The target is the Transcription regulator PadR N-terminal domain-containing protein from Rathayibacter.

Target sequence: MTPPLPPTAFWILTVLSRGRRHGYAILAEARELSSGDAVLKVPTLYSALERLTADGLVAVDGEEVSDGRLRRFFRLTGAGGKALATELARLQVMVEQGSAALRERPEGVVA

Starting minibinder sequence: GEEERKKLNAALKKKFLATASEIDDIYSSYIKLKKSANPDDPEAKAELLRQLKAPAARLYKVMAELIKNGGDSDVIDLAEYQVDLVKEMREDLS

Predicted complex (target, then binder):
């Protein structure tokens, strides 16, 4: 009975599954990967990142100089990876059932 | 002192997040214009530039103050992202 991941959390975890990132990169890549469909507003992302870190799904992964400034990097944890995988399984069931229902419509029978 | 600086940075962060919300909303309107039937409407472009003027000025000021006072690096990262959104909009709308 795991509650669904909020959309902002989903995209943060998805970006971090590709490697450690600082906050600018999380925003930029989430916008790119979602093709602009996910509205990732800065205050919402900041709050989501704090919550995911507090919940142990994301971790601070040190600080490094990048582009002339010290930046904090974040990484996906094992628990974060499991949370993302659980959400993907949930979404897959929804896609399968929704698609099947559309195929079975009386009006839409092999139109 | 240290306590005063922490209070200042907390206030600056709060001001930044409010300003970022304004810029995010303007960016949403900008994207809607670009996807509309008339994305180059000069009146719509001029209105977005007008809306952007005050919050962009606040963004630059708040970011400079955060850097000067040793503000949280995560907040400064997000501020840099916002600066790049403002630049994108201004270059396209001009």
């Amino acid at each position: 009975m795991t509650p669904p991941l909020p959309p902002t959390a989903f995209w943060i975890l998805t970006v971090l599954s590709r490697g450690r990132r600082h906050g600018y990169a999380i925003l930029a890549e989430a916008r790119e990967l979602s093709s602009g469909d996910a509205v990732l507003k800065v205050p919402t992302l900041y709050s989501a990142l704090e919550r995911l870190t507090a919940d142990g799904l994301v971790a601070v992964d040190g600080e490094e100089v990048s582009d002339g400034r010290l930046r904090r990097f974040f990484r996906l944890t094992g628990a974060g990876g499991k949370a993302l995988a659980t959400e993907l399984a949930r979404l897959q069931v929804m896609v399968e059932q929704g698609s099947a229902a559309l195929r079975e419509r009386p009006e839409g029978v092999v139109a | 002192g240290e306590e005063e600086r922490k209070k200042l940075n907390a206030a600056l962060k709060k001001k930044f997040l409010a300003t970022a919300s304004e810029i995010d909303d303007i960016y949403s309107s900008y994207i809607k214009l670009k996807k509309s039937a008339n994305p180059d409407d000069p009146e719509a472009k001029a209105e977005l530039l007008r809306q952007l003027k005050a919050p962009a000025a606040r963004l630059y000021k708040v970011m400079a103050e955060l850097i000067k006072n040793g503000g949280d690096s995560d907040v400064i990262d997000l501020a840099e992202y916002q600066v790049d959104l403002v630049k994108e909009m201004r270059e396209d709308l001009s």

All structures and binding outcomes described here are computed predictions, not measurements.

## Step 1: D24L, D72L and L78I

In the starting binder, the first parent, D24 rests against target K41 and hydrogen-bonds to the backbone of V42. Binder D72 pairs with target R72, and binder L78 nestles among target G23, L27, V42 and Y46. The variant comes out far behind in the prediction and is dropped. It has no reliable modelled pose, and the three effects cannot be separated.

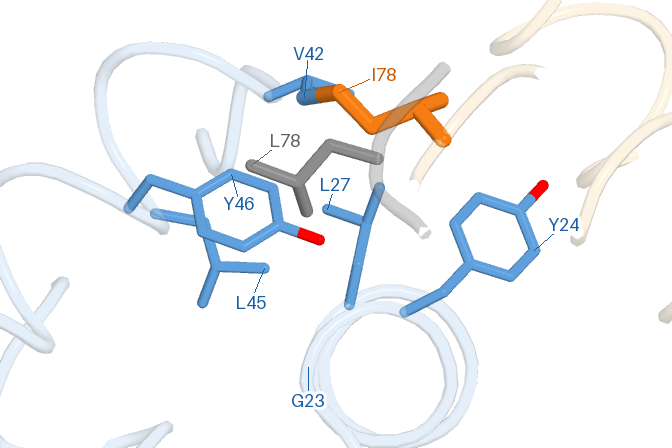
L78I near target G23, L27, V42 and Y46, with the old side chain gray, the new one orange and target residues blue. The close-ups each come from a single predicted structure, whose polar contacts are dashed; only those that persist from model to model count as bonds in the text.

## Step 2: D24N

Binder D24, beside target K41 and V42, becomes its neutral amide. The prediction puts this substitution far behind the parent. Asparagine only grazes target L40 through P43 and loses the backbone hydrogen bond. Since the shape hardly changes, the charged carboxylate probably matters.

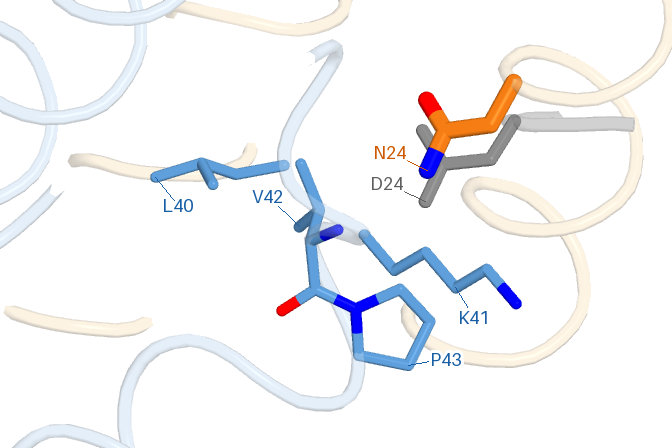
D24N beside target L40, K41, V42 and P43.

## Step 3: D77I

Binder D77 forms salt bridges with target R69 and R71. With isoleucine here, the design comes out behind in the prediction. The new side chain touches target Y24 and R71, but nonpolar contact apparently cannot replace the charge pairing.

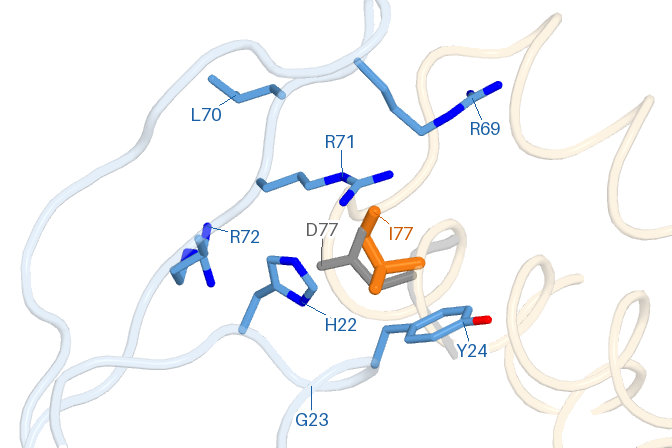
D77I among target Y24, R69 and R71.

## Step 4: D84G

Binder D84 lies against target Y24 and hydrogen-bonds to it. Glycine comes out far behind in the prediction. It keeps no steady contact, and target R31 loses its bonds to binder Y27 and E88 while gaining one to Y81. Both the missing side chain and glycine's tendency to loosen a helix may contribute.

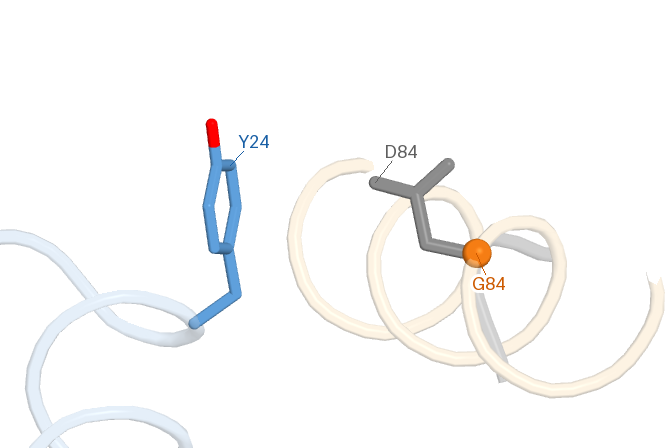
D84G opposite target Y24.

## Step 5: L17M, S21D and V75M

Binder L17 leans on target P43, which binder S21 only brushes, and binder V75 meets target Y46. In the prediction the variant comes out about level, so the parent stays. Both methionines reach target Y46, and the new aspartate pairs with target K41, while binder K13 loses its hydrogen bond to Y46. Gains and losses may cancel.

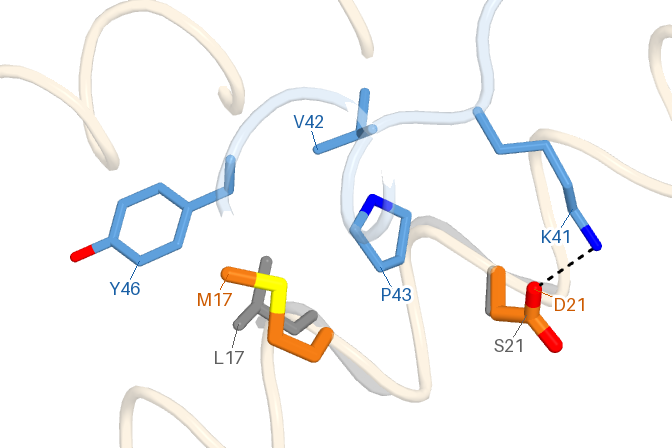
L17M and S21D near target K41, P43 and Y46.

## Step 6: E80K

Binder E80 lies along target Y24 and bridges R69 and R71. Reversing its charge leaves the design far behind in the prediction. Lysine places a positive charge near both arginines, probably turning attraction into repulsion.

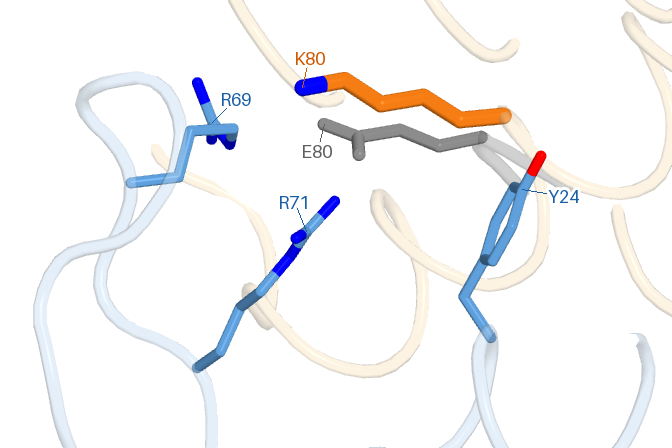
E80K facing target Y24, R69 and R71.

## Step 7: S73R, Q82N and L85P

In the binder's third helix, S73 skims target R69, L70 and R72, Q82 contacts target V42, and L85 grazes target R31. The combination comes out far behind in the prediction, with no dependable pose. Proline may break the helix, and arginine may be repelled by the target's arginines, but neither effect is isolated.

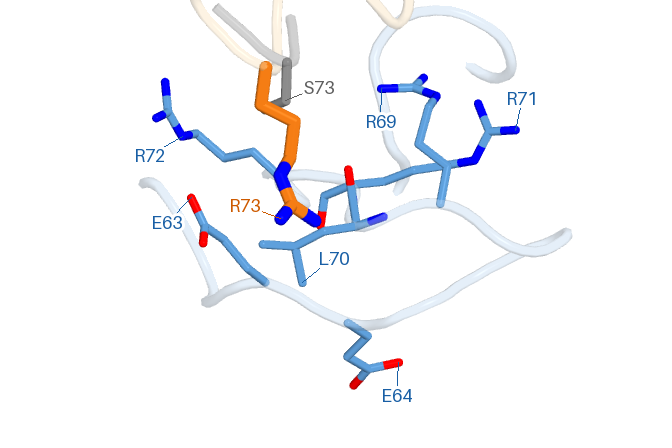
S73R, laid onto the parent's pose, near target E63, R69, L70 and R72.

## Step 8: L17F, S21F and D24E

In the binder's first helix, L17 and S21 face target P43, while D24 engages target K41 and the V42 backbone. The larger side chains come out behind in the prediction. Both rings find contacts around P43, and glutamate still touches K41, but the backbone hydrogen bond disappears. Glutamate may be too long to make it, although the rings could also be responsible for the result.

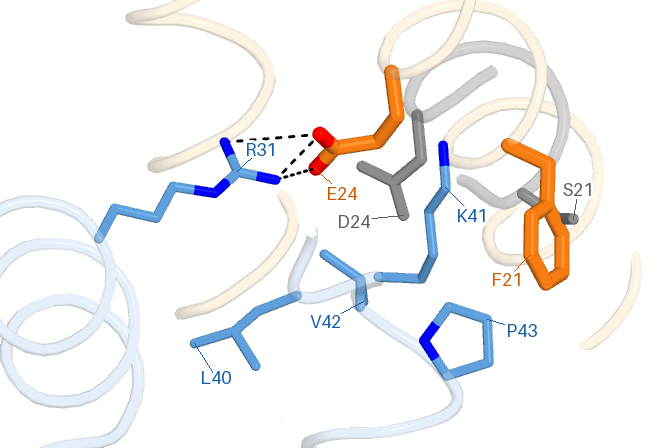
D24E and S21F beside target K41, V42 and P43.

## Step 9: S73W, D74Y and Y81M

Binder S73 lightly touches target R69, L70 and R72. Binder D74 pairs with target R72 and contacts F74, while binder Y81 covers target Y24, L27 and A28. The prediction places the variant far behind and cannot position it reliably. Added bulk, lost charge and removal of the Y81 ring are all possible causes.

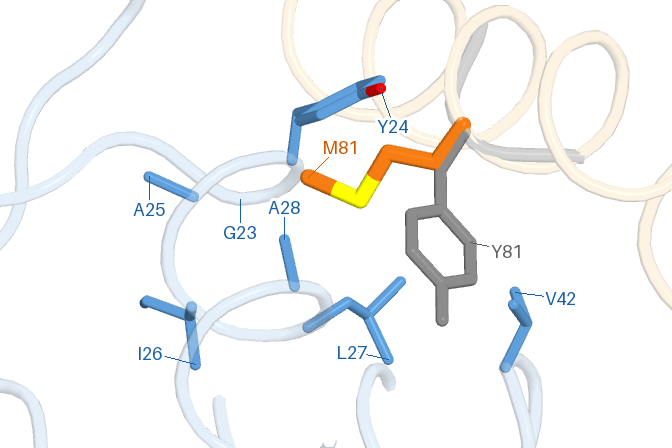
Y81M, laid onto the parent's pose, near target Y24, L27 and A28.

## Step 10: D77W

Binder D77, the partner of target R69 and R71, now becomes a large aromatic. This substitution comes out far behind in the prediction. Tryptophan touches target S66 and both arginines and hydrogen-bonds to the L70 backbone. As with isoleucine, new contacts seem a poor exchange for the salt bridges.

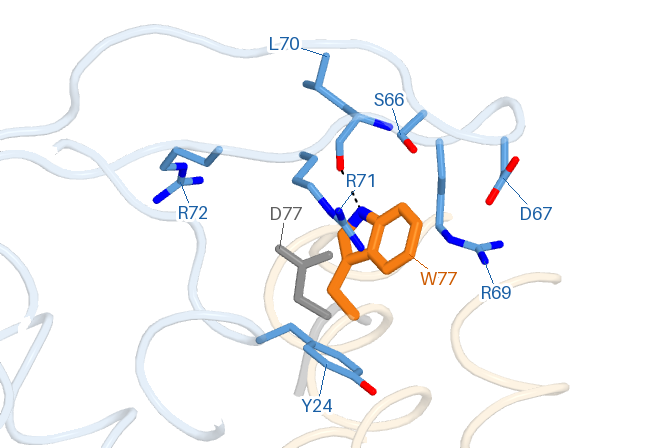
D77W among target S66, R69, L70 and R71.

## Step 11: A18S, Y27E and I31L

In the binder's first helix, Y27 hydrogen-bonds to target R31, while A18 and I31 make no lasting target contact. The variant comes out ahead in the prediction, and all three substitutions pass into the new parent.

Binder E27 forms a salt bridge with target R31, which loses its pairing with binder E88. Binder L31 brushes target V39, and the new serine stays out of contact. Farther away, binder S73 gains hydrogen bonds to the target backbone at L70 and R72. The new charge pair is a plausible reason for the gain, but it is not tested alone.

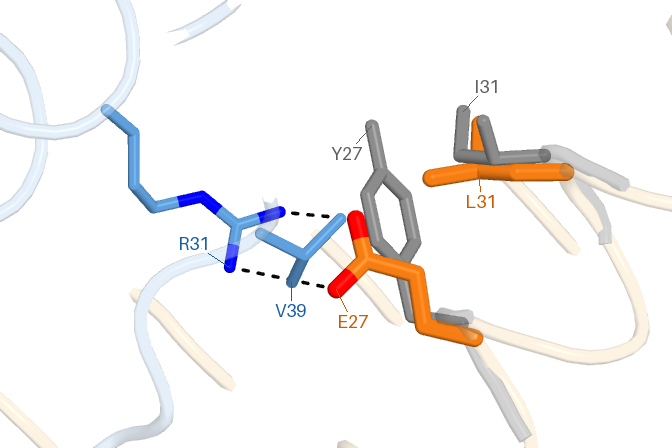
Y27E and I31L beside target R31 and V39.

## Step 12: K35L

In the new parent, binder K35 forms a salt bridge with D37 in a target loop. Leucine comes out behind in the prediction and is not kept. It finds no steady partner, suggesting that this peripheral charge pair is useful.

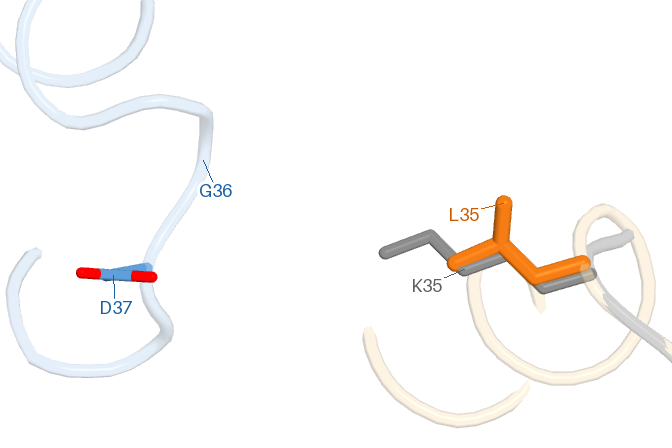
K35L near target G36 and D37.

## Step 13: I76E

Binder I76 rests against target R69. In the prediction, glutamate comes out far behind. It hardly reaches the arginine and forms no salt bridge. Nearby, binder S73 loses its bonds to the target backbone, although binder D77 gains contacts. Isoleucine probably offers the arginine a nonpolar surface that an acid cannot supply.

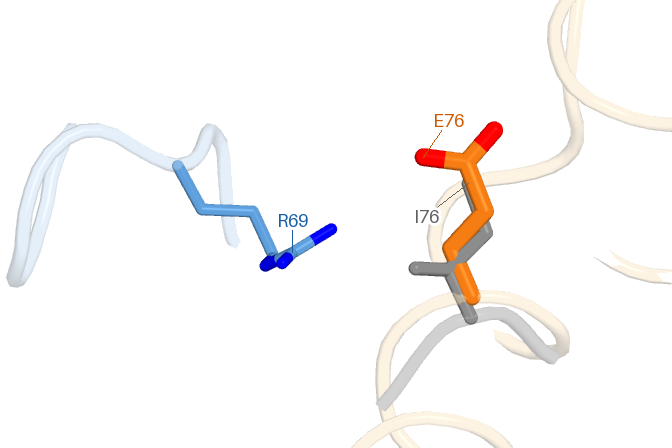
I76E beside target R69.

## Step 14: D24N, S28D and E80F

Binder D24 holds target K41 and V42, binder S28 hydrogen-bonds to K41, and binder E80 pairs with target R69 and R71. Together the substitutions come out far behind in the prediction. The new aspartate pairs with K41 and phenylalanine touches target Y24 and R69, but the V42 backbone bond and the E80 salt bridges vanish. Those losses probably dominate, consistent with steps 2 and 6.

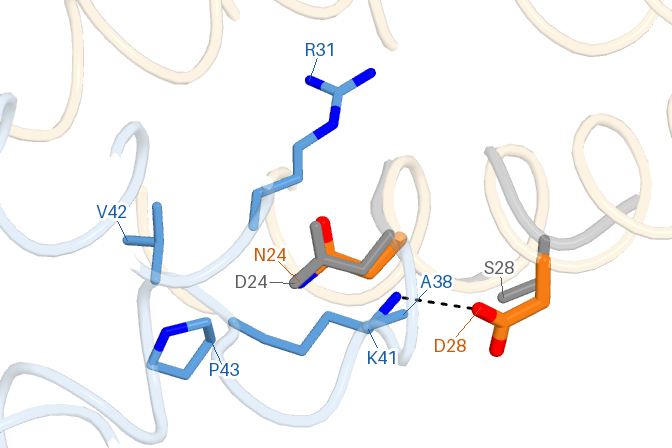
D24N and S28D near target R31, K41 and V42.

## Step 15: K13I, D24S and D72I

Binder K13 hydrogen-bonds to target Y46 and pairs with E50. Binder D24 bonds to the target's V42 backbone, while binder D72 now only grazes target Y46 and R72. The variant ends up far behind in the prediction. Neither isoleucine holds a contact, and serine touches only target K41. Losing D24 is again a likely cause, though the other substitutions may add to it.

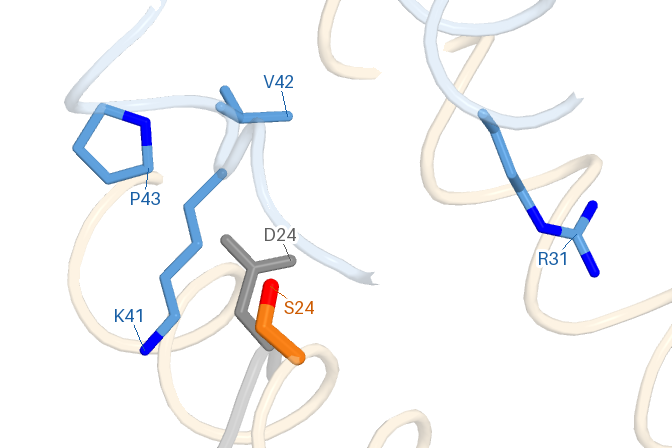
D24S beside target K41, V42 and P43.

## Step 16: D74H

Binder D74 forms a salt bridge with target R72 and touches target F74. Histidine comes out ahead in the prediction and is kept. Its ring lies against target Y46, R72 and F74, while binder S73 trades its bonds to the target backbone for one to target E63. This partly aromatic site seems to reward a ring enough to offset the lost salt bridge.

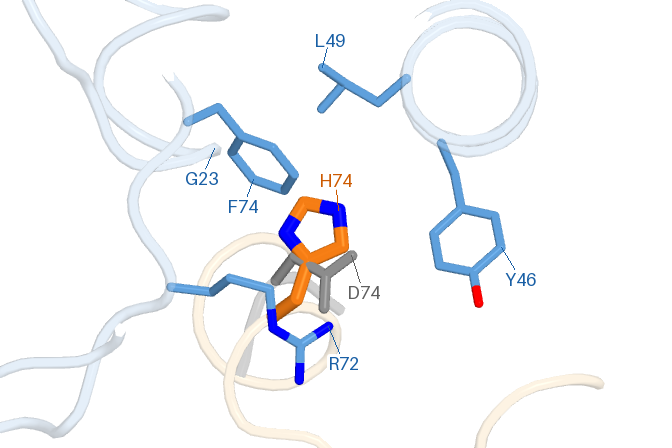
D74H among target Y46, R72 and F74.

## What the target favors

The best design carries A18S, Y27E, I31L and D74H. It comes out far ahead of the start in the prediction, with a confidently modelled interface.

Final sequence: GEEERKKLNAALKKKFLSTASEIDDIESSYLKLKKSANPDDPEAKAELLRQLKAPAARLYKVMAELIKNGGDSHVIDLAEYQVDLVKEMREDLS

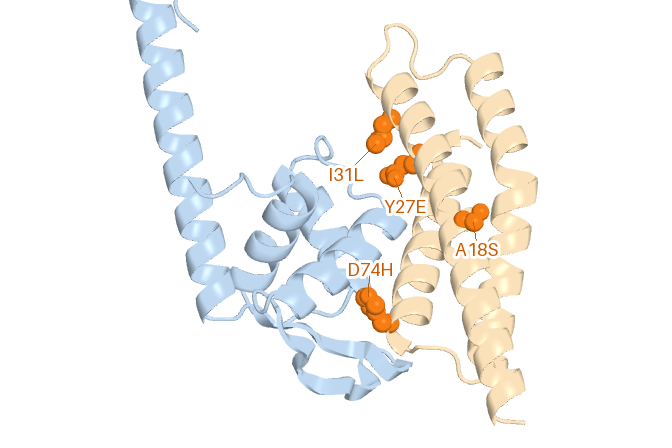
The final complex, with the target pale blue, the binder pale orange and the substituted side chains as orange spheres.

The predictions favor precisely placed acids on the binder: D24 at target K41 and the V42 backbone, D77 and E80 at the target's R69 and R71 patch, and D84 at target Y24. Binder K35 appears useful opposite target D37, as does binder E27 opposite target R31, though the latter is supported only in combination.

Among these charges, the predictions favor nonpolar I76 against target R69 and histidine at binder position 74 against target Y46 and F74. Binder F16, L17, A20, L78 and Y81 cover the target surface around Y24, V42, P43 and Y46, although none is tested alone.

The changes to avoid are neutralizing or reversing the key acids, adding an acid merely because an arginine is near, and probably placing glycine or proline in the third helix.